Tuning a minibinder against a Paracoccus DUF3168 protein

The target was a DUF3168 domain-containing protein from Paracoccus. Its binding site spanned a set of beta strands, the neighboring loops and a pair of arginines on a helix.

Target sequence: MAHYRSTFRAAVRGALSADPHFLGVDVLKIWPGSIDDTALPVIGVLTPQEPSQRDSQTSVTRLTLLQVALRRKGGEGIEDQLDEDSHRIEAQVLTALRSPEVAVTLEDTSIVSHSQSRAYVGTLVMSFRVQTWQPEPTLS

The starting design was a helical minibinder of 84 residues: SSSSSSSSSRRAFREYLRLQKQLVEADPDDQESVAARMYRLIIDNADHFDVDTLEDMLAFLSFMGLGGSDLAARAREVWRRRAQ

Computed backbone of the complex, before any changes:
Amino acid sequence: MAHYRSTFRAAVRGALSADPHFLGVDVLKIWPGSIDDTALPVIGVLTPQEPSQRDSQTSVTRLTLLQVALRRKGGEGIEDQLDEDSHRIEAQVLTALRSPEVAVTLEDTSIVSHSQSRAYVGTLVMSFRVQTWQPEPTLS
Amino acid sequence: SSSSSSSSSRRAFREYLRLQKQLVEADPDDQESVAARMYRLIIDNADHFDVDTLEDMLAFLSFMGLGGSDLAARAREVWRRRAQ
Repeated sequence: MAHYRSTFRAAVRGALSADPHFLGVDVLKIWPGSIDDTALPVIGVLTPQEPSQRDSQTSVTRLTLLQVALRRKGGEGIEDQLDEDSHRIEAQVLTALRSPEVAVTLEDTSIVSHSQSRAYVGTLVMSFRVQTWQPEPTLS
Repeated sequence: SSSSSSSSSRRAFREYLRLQKQLVEADPDDQESVAARMYRLIIDNADHFDVDTLEDMLAFLSFMGLGGSDLAARAREVWRRRAQ
């Protein structure tokens, strides 16, 4: 029914939206244009996956890249808060997506903060590999 | 039967990911030049990406606050034409 990338994104957005740690954080798909400071804090969930290829057997292996990005303003404690954010995101993504048919690993975490005017703006990007294996229904 | 685009798509996507990591880790002074390269990649390779991928790429750059340039506007127009 829904494309598997849409299913992954929806599951992750739902898990993050339901986590009390992220109360007040807007979990959205970001539209073209620029997000300014008044829209923070925000989380985006993206799957800029390269398409999987069918193999010559009865199976298809898909290696979806799922990224969770967070931006927020804070004071001098912003990096510690982003560390806590990263822990919660990892737990929620793994719990939301792992199953007997879906393997998930965190491949990268990038945390950067910059001074902007009178506050710090922190950016967190976490990249997950979501592997699924499916029998191809049309082959013997 | 348009299978000939998948290797070009993989090359372009790999370069996008390389630039994305570069953008996230860049000093603020370097962010605009890296973003410009990402927008040029999107514009030059738009036919190799499906509409959802283009949307995700543009959404990420917007998320980073880098959607205000002339190149960004050109990339959004490319996506808009594909999304119709």

Every structure and binding outcome here came from computation, with nothing measured in the lab. Each variant was made from the parent sequence, meaning the best design up to that point.

The first variant combined S62L and G65Q. Binder Ser62, on helix 3, hydrogen-bonded to the backbone of target Gly33 and Ile35, while the backbone of Gly65, in the following loop, bonded to target Ser34. The pair was predicted to diminish binding. Leu62 rested against target Gly33 and Gln65 reached Ile35, Asp36 and Arg71, but these contacts apparently could not replace the original hydrogen bonds, including one lost between binder Phe63 and target Arg71.

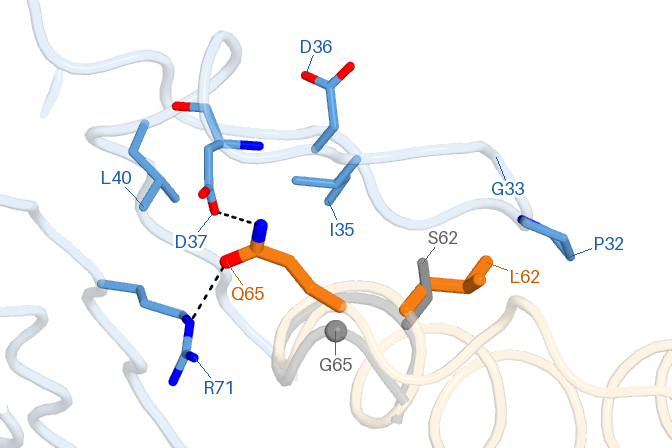
S62L and G65Q near target Gly33, Ile35 and Arg71, with old side chains in gray, new ones in orange and target residues in blue. These views use one predicted model apiece and draw its polar contacts as dashes; the text goes by what most predictions agree on, which may be fewer bonds.

G65L changed only the glycine that bonded to target Ser34. Predicted affinity was lower. The leucine lay against target Ile35, Asp36 and Asp37, while binder positions 62, 63 and 65 each lost a backbone hydrogen bond. Glycine probably allowed a turn that larger residues distorted.

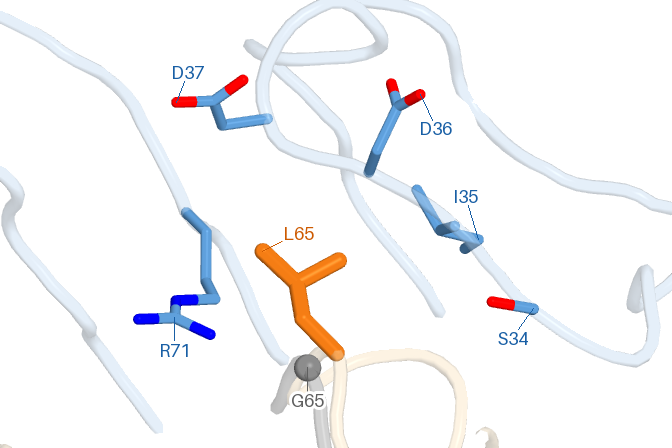
G65L beside target Ser34, Ile35, Asp36 and Asp37.

F63D replaced a helix 3 phenylalanine nestled among target Val42, Ile43, Ala69, Leu70 and Arg71. The predicted loss was large, and the binder could no longer be placed reliably. A small, charged side chain was presumably a poor match for this mostly nonpolar pocket.

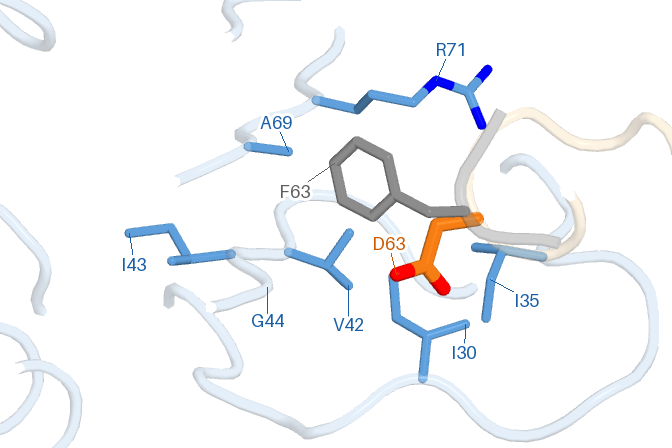
F63D overlaid on the parent's pose, among target Val42, Ile43, Ala69 and Arg71.

On helix 1, V24T altered a valine that touched target Val125. The calculation disfavored it. Threonine has nearly the same shape and kept the contact, so the likely cost was putting a hydroxyl against a hydrophobic surface.

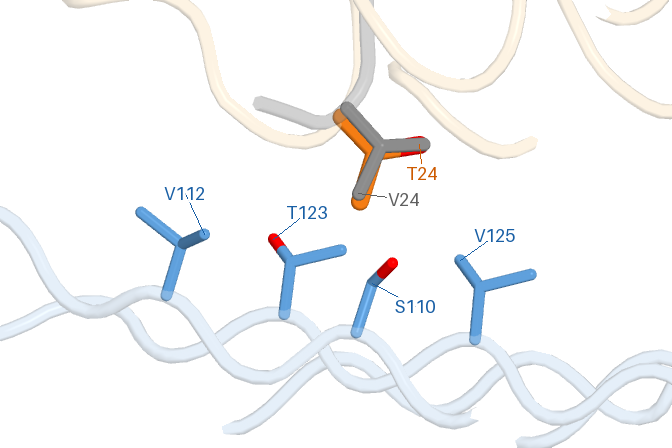
V24T facing target Val112, Thr123 and Val125.

Next came D27E in a loop and M57Q on helix 3, where neither original residue had a consistent target contact. This variant was predicted to boost binding and became the parent sequence. Gln57 packed against target Pro48 and hydrogen-bonded to its backbone, while Glu27 grazed target His114. Binder Leu17 also gained target Gln49, as binder Phe13 left target Leu65. The new hydrogen bond may have helped, but neither mutation was tested alone.

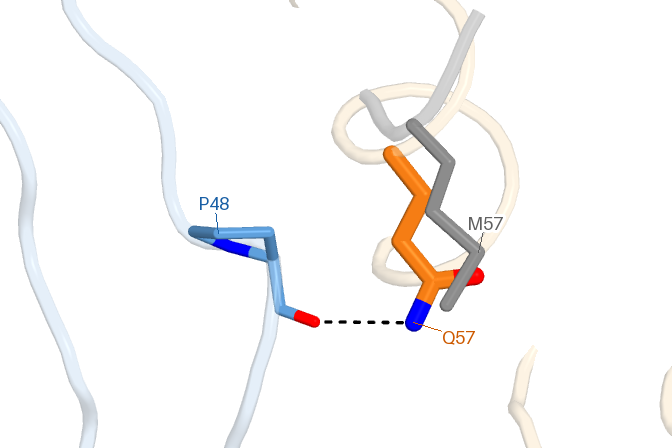
M57Q next to target Pro48.

E55W and L66Y changed a helix 3 glutamate lying against target Trp31 and a loop leucine whose backbone bonded to target Ser34. Together they were expected to reduce affinity sharply. Trp55 still met Trp31, but Tyr66 had no lasting contact. A disturbed loop or the bulk of two new rings could have been responsible.

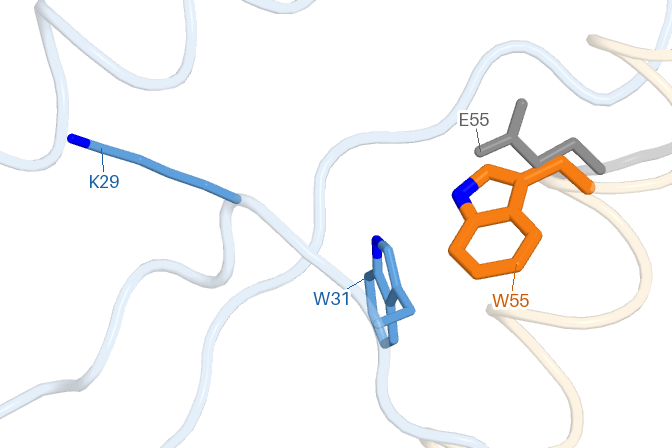
E55W near target Lys29 and Trp31.

E55L swapped the same glutamate beside target Trp31, this time by itself. The result was a predicted loss. Leucine did not hold the contact, suggesting that extra hydrophobicity was not enough to engage that tryptophan.

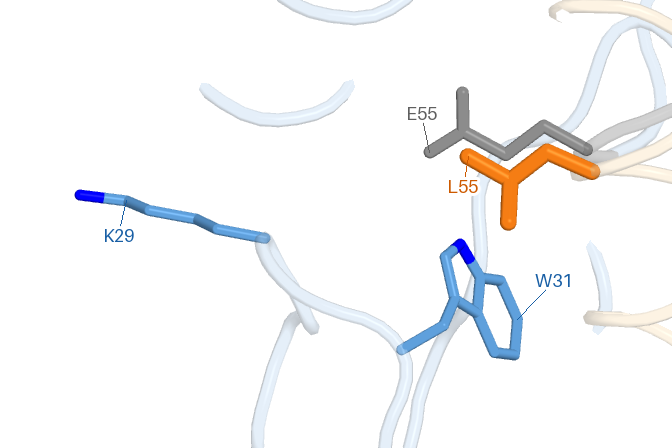
E55L with target Lys29 and Trp31.

D56W was paired with W79V. Binder Asp56, on helix 3, formed a salt bridge with target Arg9, hydrogen-bonded to Thr47 and touched Leu46 and Pro48; binder Trp79, on helix 4, leaned on target Trp31. The calculation strongly disfavored the pair. Trp56 spread over the same patch and reached Trp31 but made none of the polar bonds, and Val79 fell out of contact. Either change could have driven the loss.

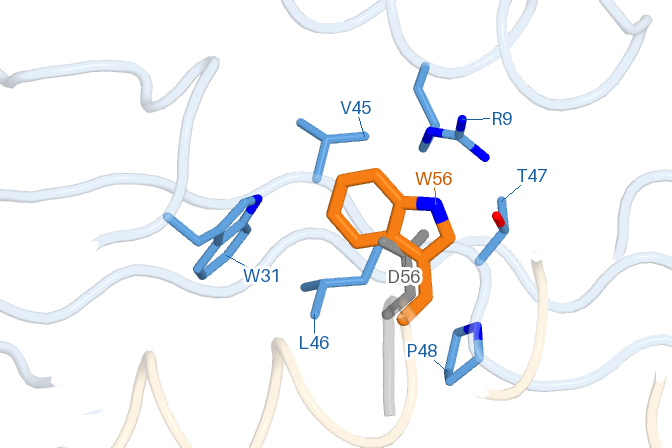
D56W among target Arg9, Trp31, Leu46, Thr47 and Pro48.

Q20G and V24L altered two helix 1 residues, the glutamine bonded to target Gln67 and the valine against target Val125. Predicted affinity was far lower, and no dependable binding arrangement emerged. Glycine removed a hydrogen-bonding side chain and may have loosened the helix, while leucine may have been too large.

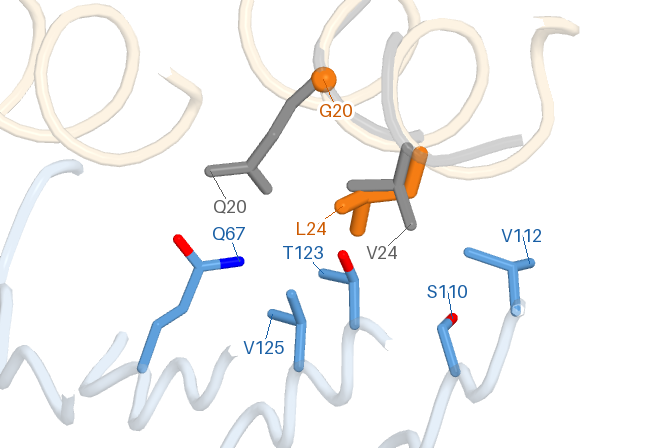
Q20G and V24L opposite target Gln67, Val112 and Val125.

F13H exchanged a helix 1 phenylalanine resting on target Gln49. It was predicted to diminish binding. Histidine kept that contact and added target Glu50, so the contacts alone did not explain the result.

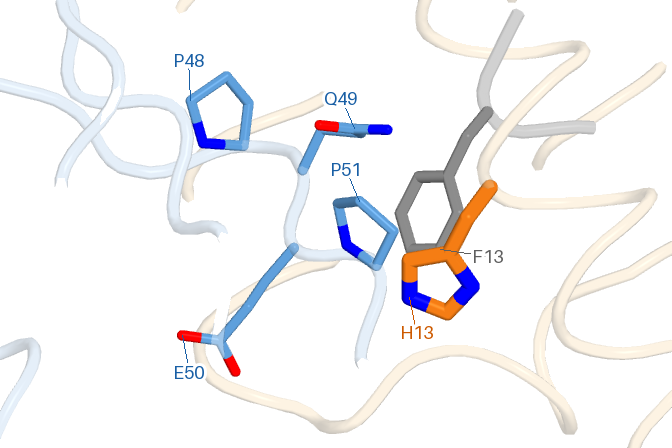
F13H alongside target Pro48, Gln49 and Glu50.

D56N neutralized the aspartate that paired with target Arg9 and bonded to Thr47. It was expected to enhance affinity greatly, and it joined D27E and M57Q in the parent sequence. Asn56 still touched Arg9 and bonded to the Thr47 backbone, although the salt bridge was gone and binder Phe60 lost target Val125. The contacts offered no obvious source for the gain. One possibility was that asparagine eased repulsion among the binder's nearby Asp50, Asp52 and Glu55 while preserving the size and backbone bond that tryptophan had given up.

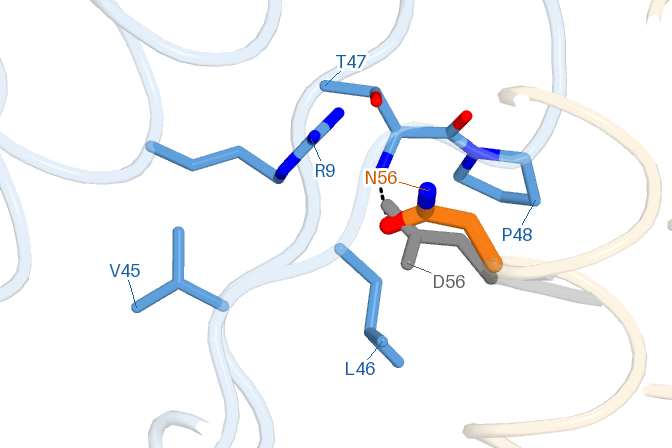
D56N beside target Arg9, Leu46 and Thr47.

L17M and A59G changed a helix 1 leucine against target Gln49 and Leu65 and a helix 3 alanine that skimmed target Trp31 and Leu46. Predicted binding was essentially unchanged, so the parent sequence stayed. Both replacements kept the same neighbors, which probably explained the tolerance, even though binder Lys21 lost its salt bridge to target Asp108.

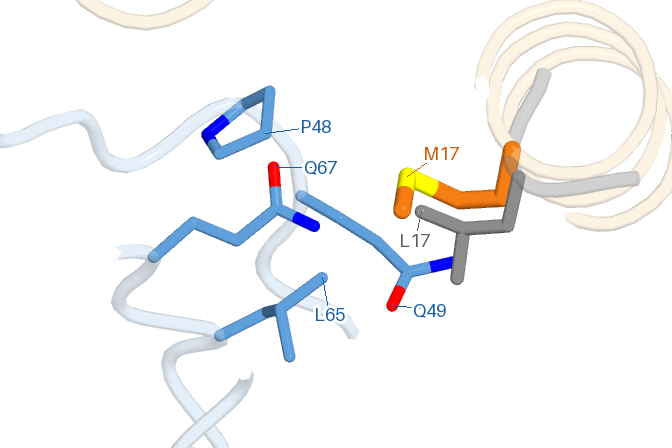
L17M near target Gln49 and Leu65.

Q57M and F63V replaced the glutamine bonded to target Pro48 and the phenylalanine in the pocket around target Val42 and Ala69. The calculation disfavored this variant. Met57 touched Pro48 without the hydrogen bond. Val63 kept its backbone bond to target Arg71 but packed only against Ala69. An underfilled pocket was a plausible cause, though the two effects could not be separated.

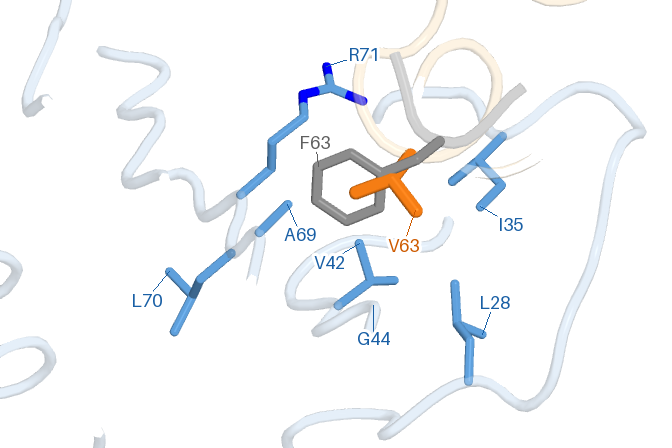
F63V among target Val42, Gly44, Ala69 and Arg71.

L17A shortened the leucine on target Gln49 and Leu65, while Q57L replaced the glutamine bonded to target Pro48. Predicted affinity held about level, and neither mutation was kept. Ala17 lost contact and Leu57 simply packed against Pro48. Other contacts shifted, with binder Phe13 reaching target Pro48 and Leu65, perhaps in compensation. Neither the leucine at 17 nor the hydrogen bond at 57 seemed indispensable.

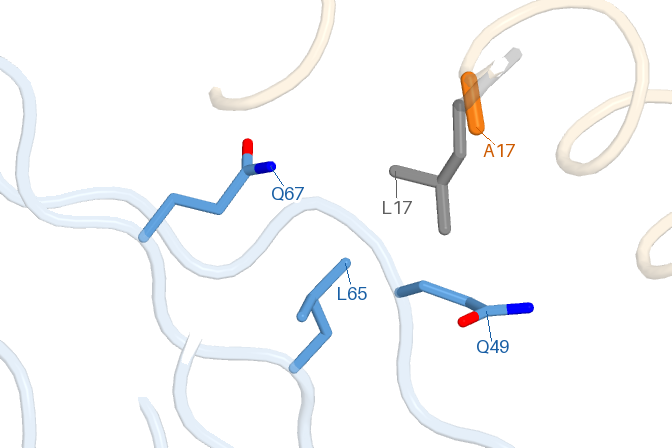
L17A opposite target Gln49, Leu65 and Gln67.

V24S came with P28N. Binder Val24 now sat against target Val112, Thr123 and Val125, and Pro28, on helix 2, against target His114. A large predicted loss followed. Asn28 gained a hydrogen bond to His114, but Ser24 only brushed target Ser110 and Val112. Lost nonpolar packing would fit the earlier threonine result, although removing the rigid proline may also have mattered.

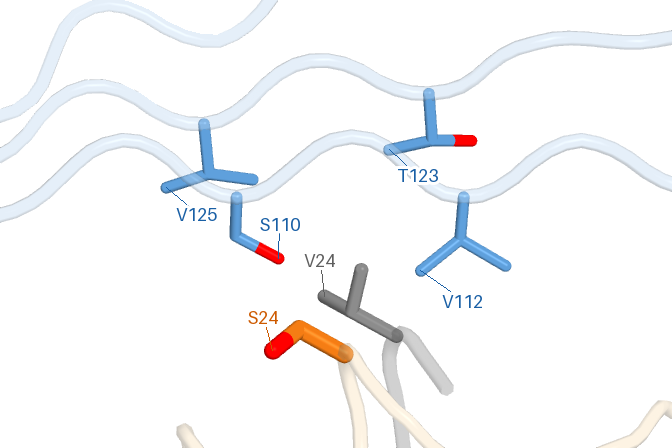
V24S facing target Ser110, Val112, Thr123 and Val125.

F63Y and G65A added a hydroxyl to the pocket phenylalanine and a methyl to the glycine bonded to target Ser34. They were predicted to diminish binding severely, leaving the binder's placement uncertain. The pocket may have had no room for a polar tip, or the turn none for a side chain.

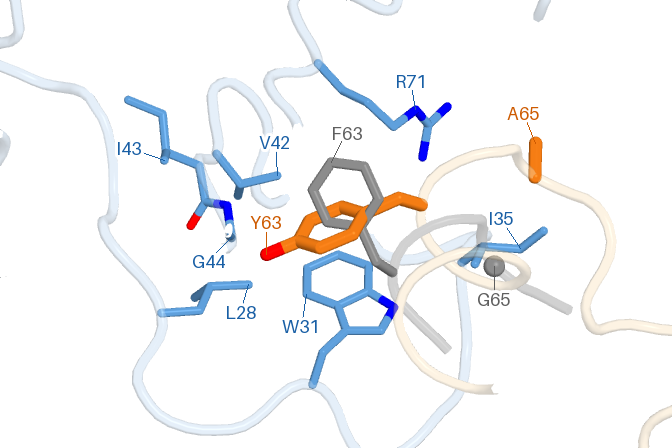
F63Y and G65A near target Ile35, Val42, Gly44 and Arg71.

S62Q lengthened a serine that, in this parent sequence, only skimmed the target loop from Trp31 to Ile35. The calculation was indifferent, and the mutation was not retained. Gln62 settled against target Gly33, while binder Val24 lost target Val125. This tolerance hinted that the glycine mutation had been the larger problem in the first variant.

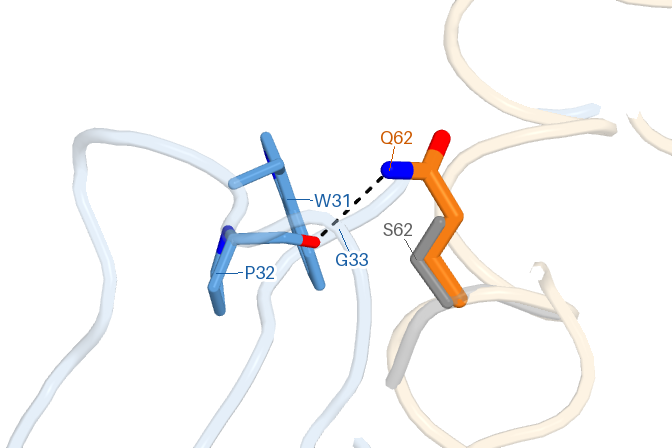
S62Q beside target Trp31, Pro32 and Gly33.

R10S replaced a helix 1 arginine with no persistent target contact. Predicted affinity was about the same, and the parent sequence stood. Serine did not engage the target either, as would be expected outside the interface.

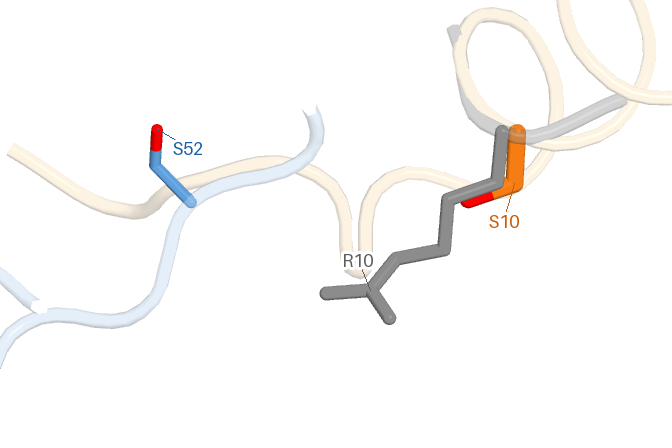
R10S with target Ser52.

The best design carried D27E, D56N and M57Q. Its interface was modelled with confidence, and it was predicted to bind far better than the starting design.

Final sequence: SSSSSSSSSRRAFREYLRLQKQLVEAEPDDQESVAARMYRLIIDNADHFDVDTLENQLAFLSFMGLGGSDLAARAREVWRRRAQ

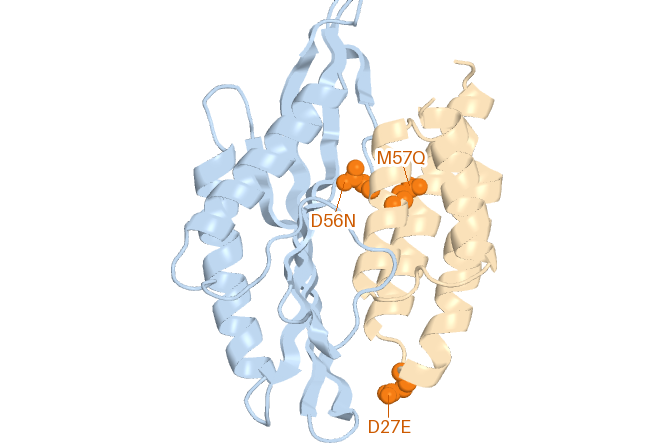
The final complex, with the target in pale blue, the binder in pale orange and the side chains from D27E, D56N and M57Q as orange spheres.

Overall, the predictions favored closely fitted nonpolar side chains on the target's strands: binder Phe63 in the pocket around target Val42, Ala69 and Arg71, and binder Val24 against target Val112, Thr123 and Val125. They also preferred phenylalanine to histidine at binder position 13, and glycine at 65, where the binder's backbone met target Ser34.

Along the target's Thr47 and Pro48, they favored neutral amides that could bond to the backbone, most clearly binder Asn56 and less certainly Gln57. Binder Gln20 bonded to target Gln67, and binder Asp50 and Asp52 paired with the target's helical arginines, though none of these was tested alone. Binder positions 10, 17 and 62 looked more forgiving. The calculations argued against polar residues at 24, leucine at 55, and variants that replaced Phe63 or Gly65 or traded backbone hydrogen bonds for extra bulk.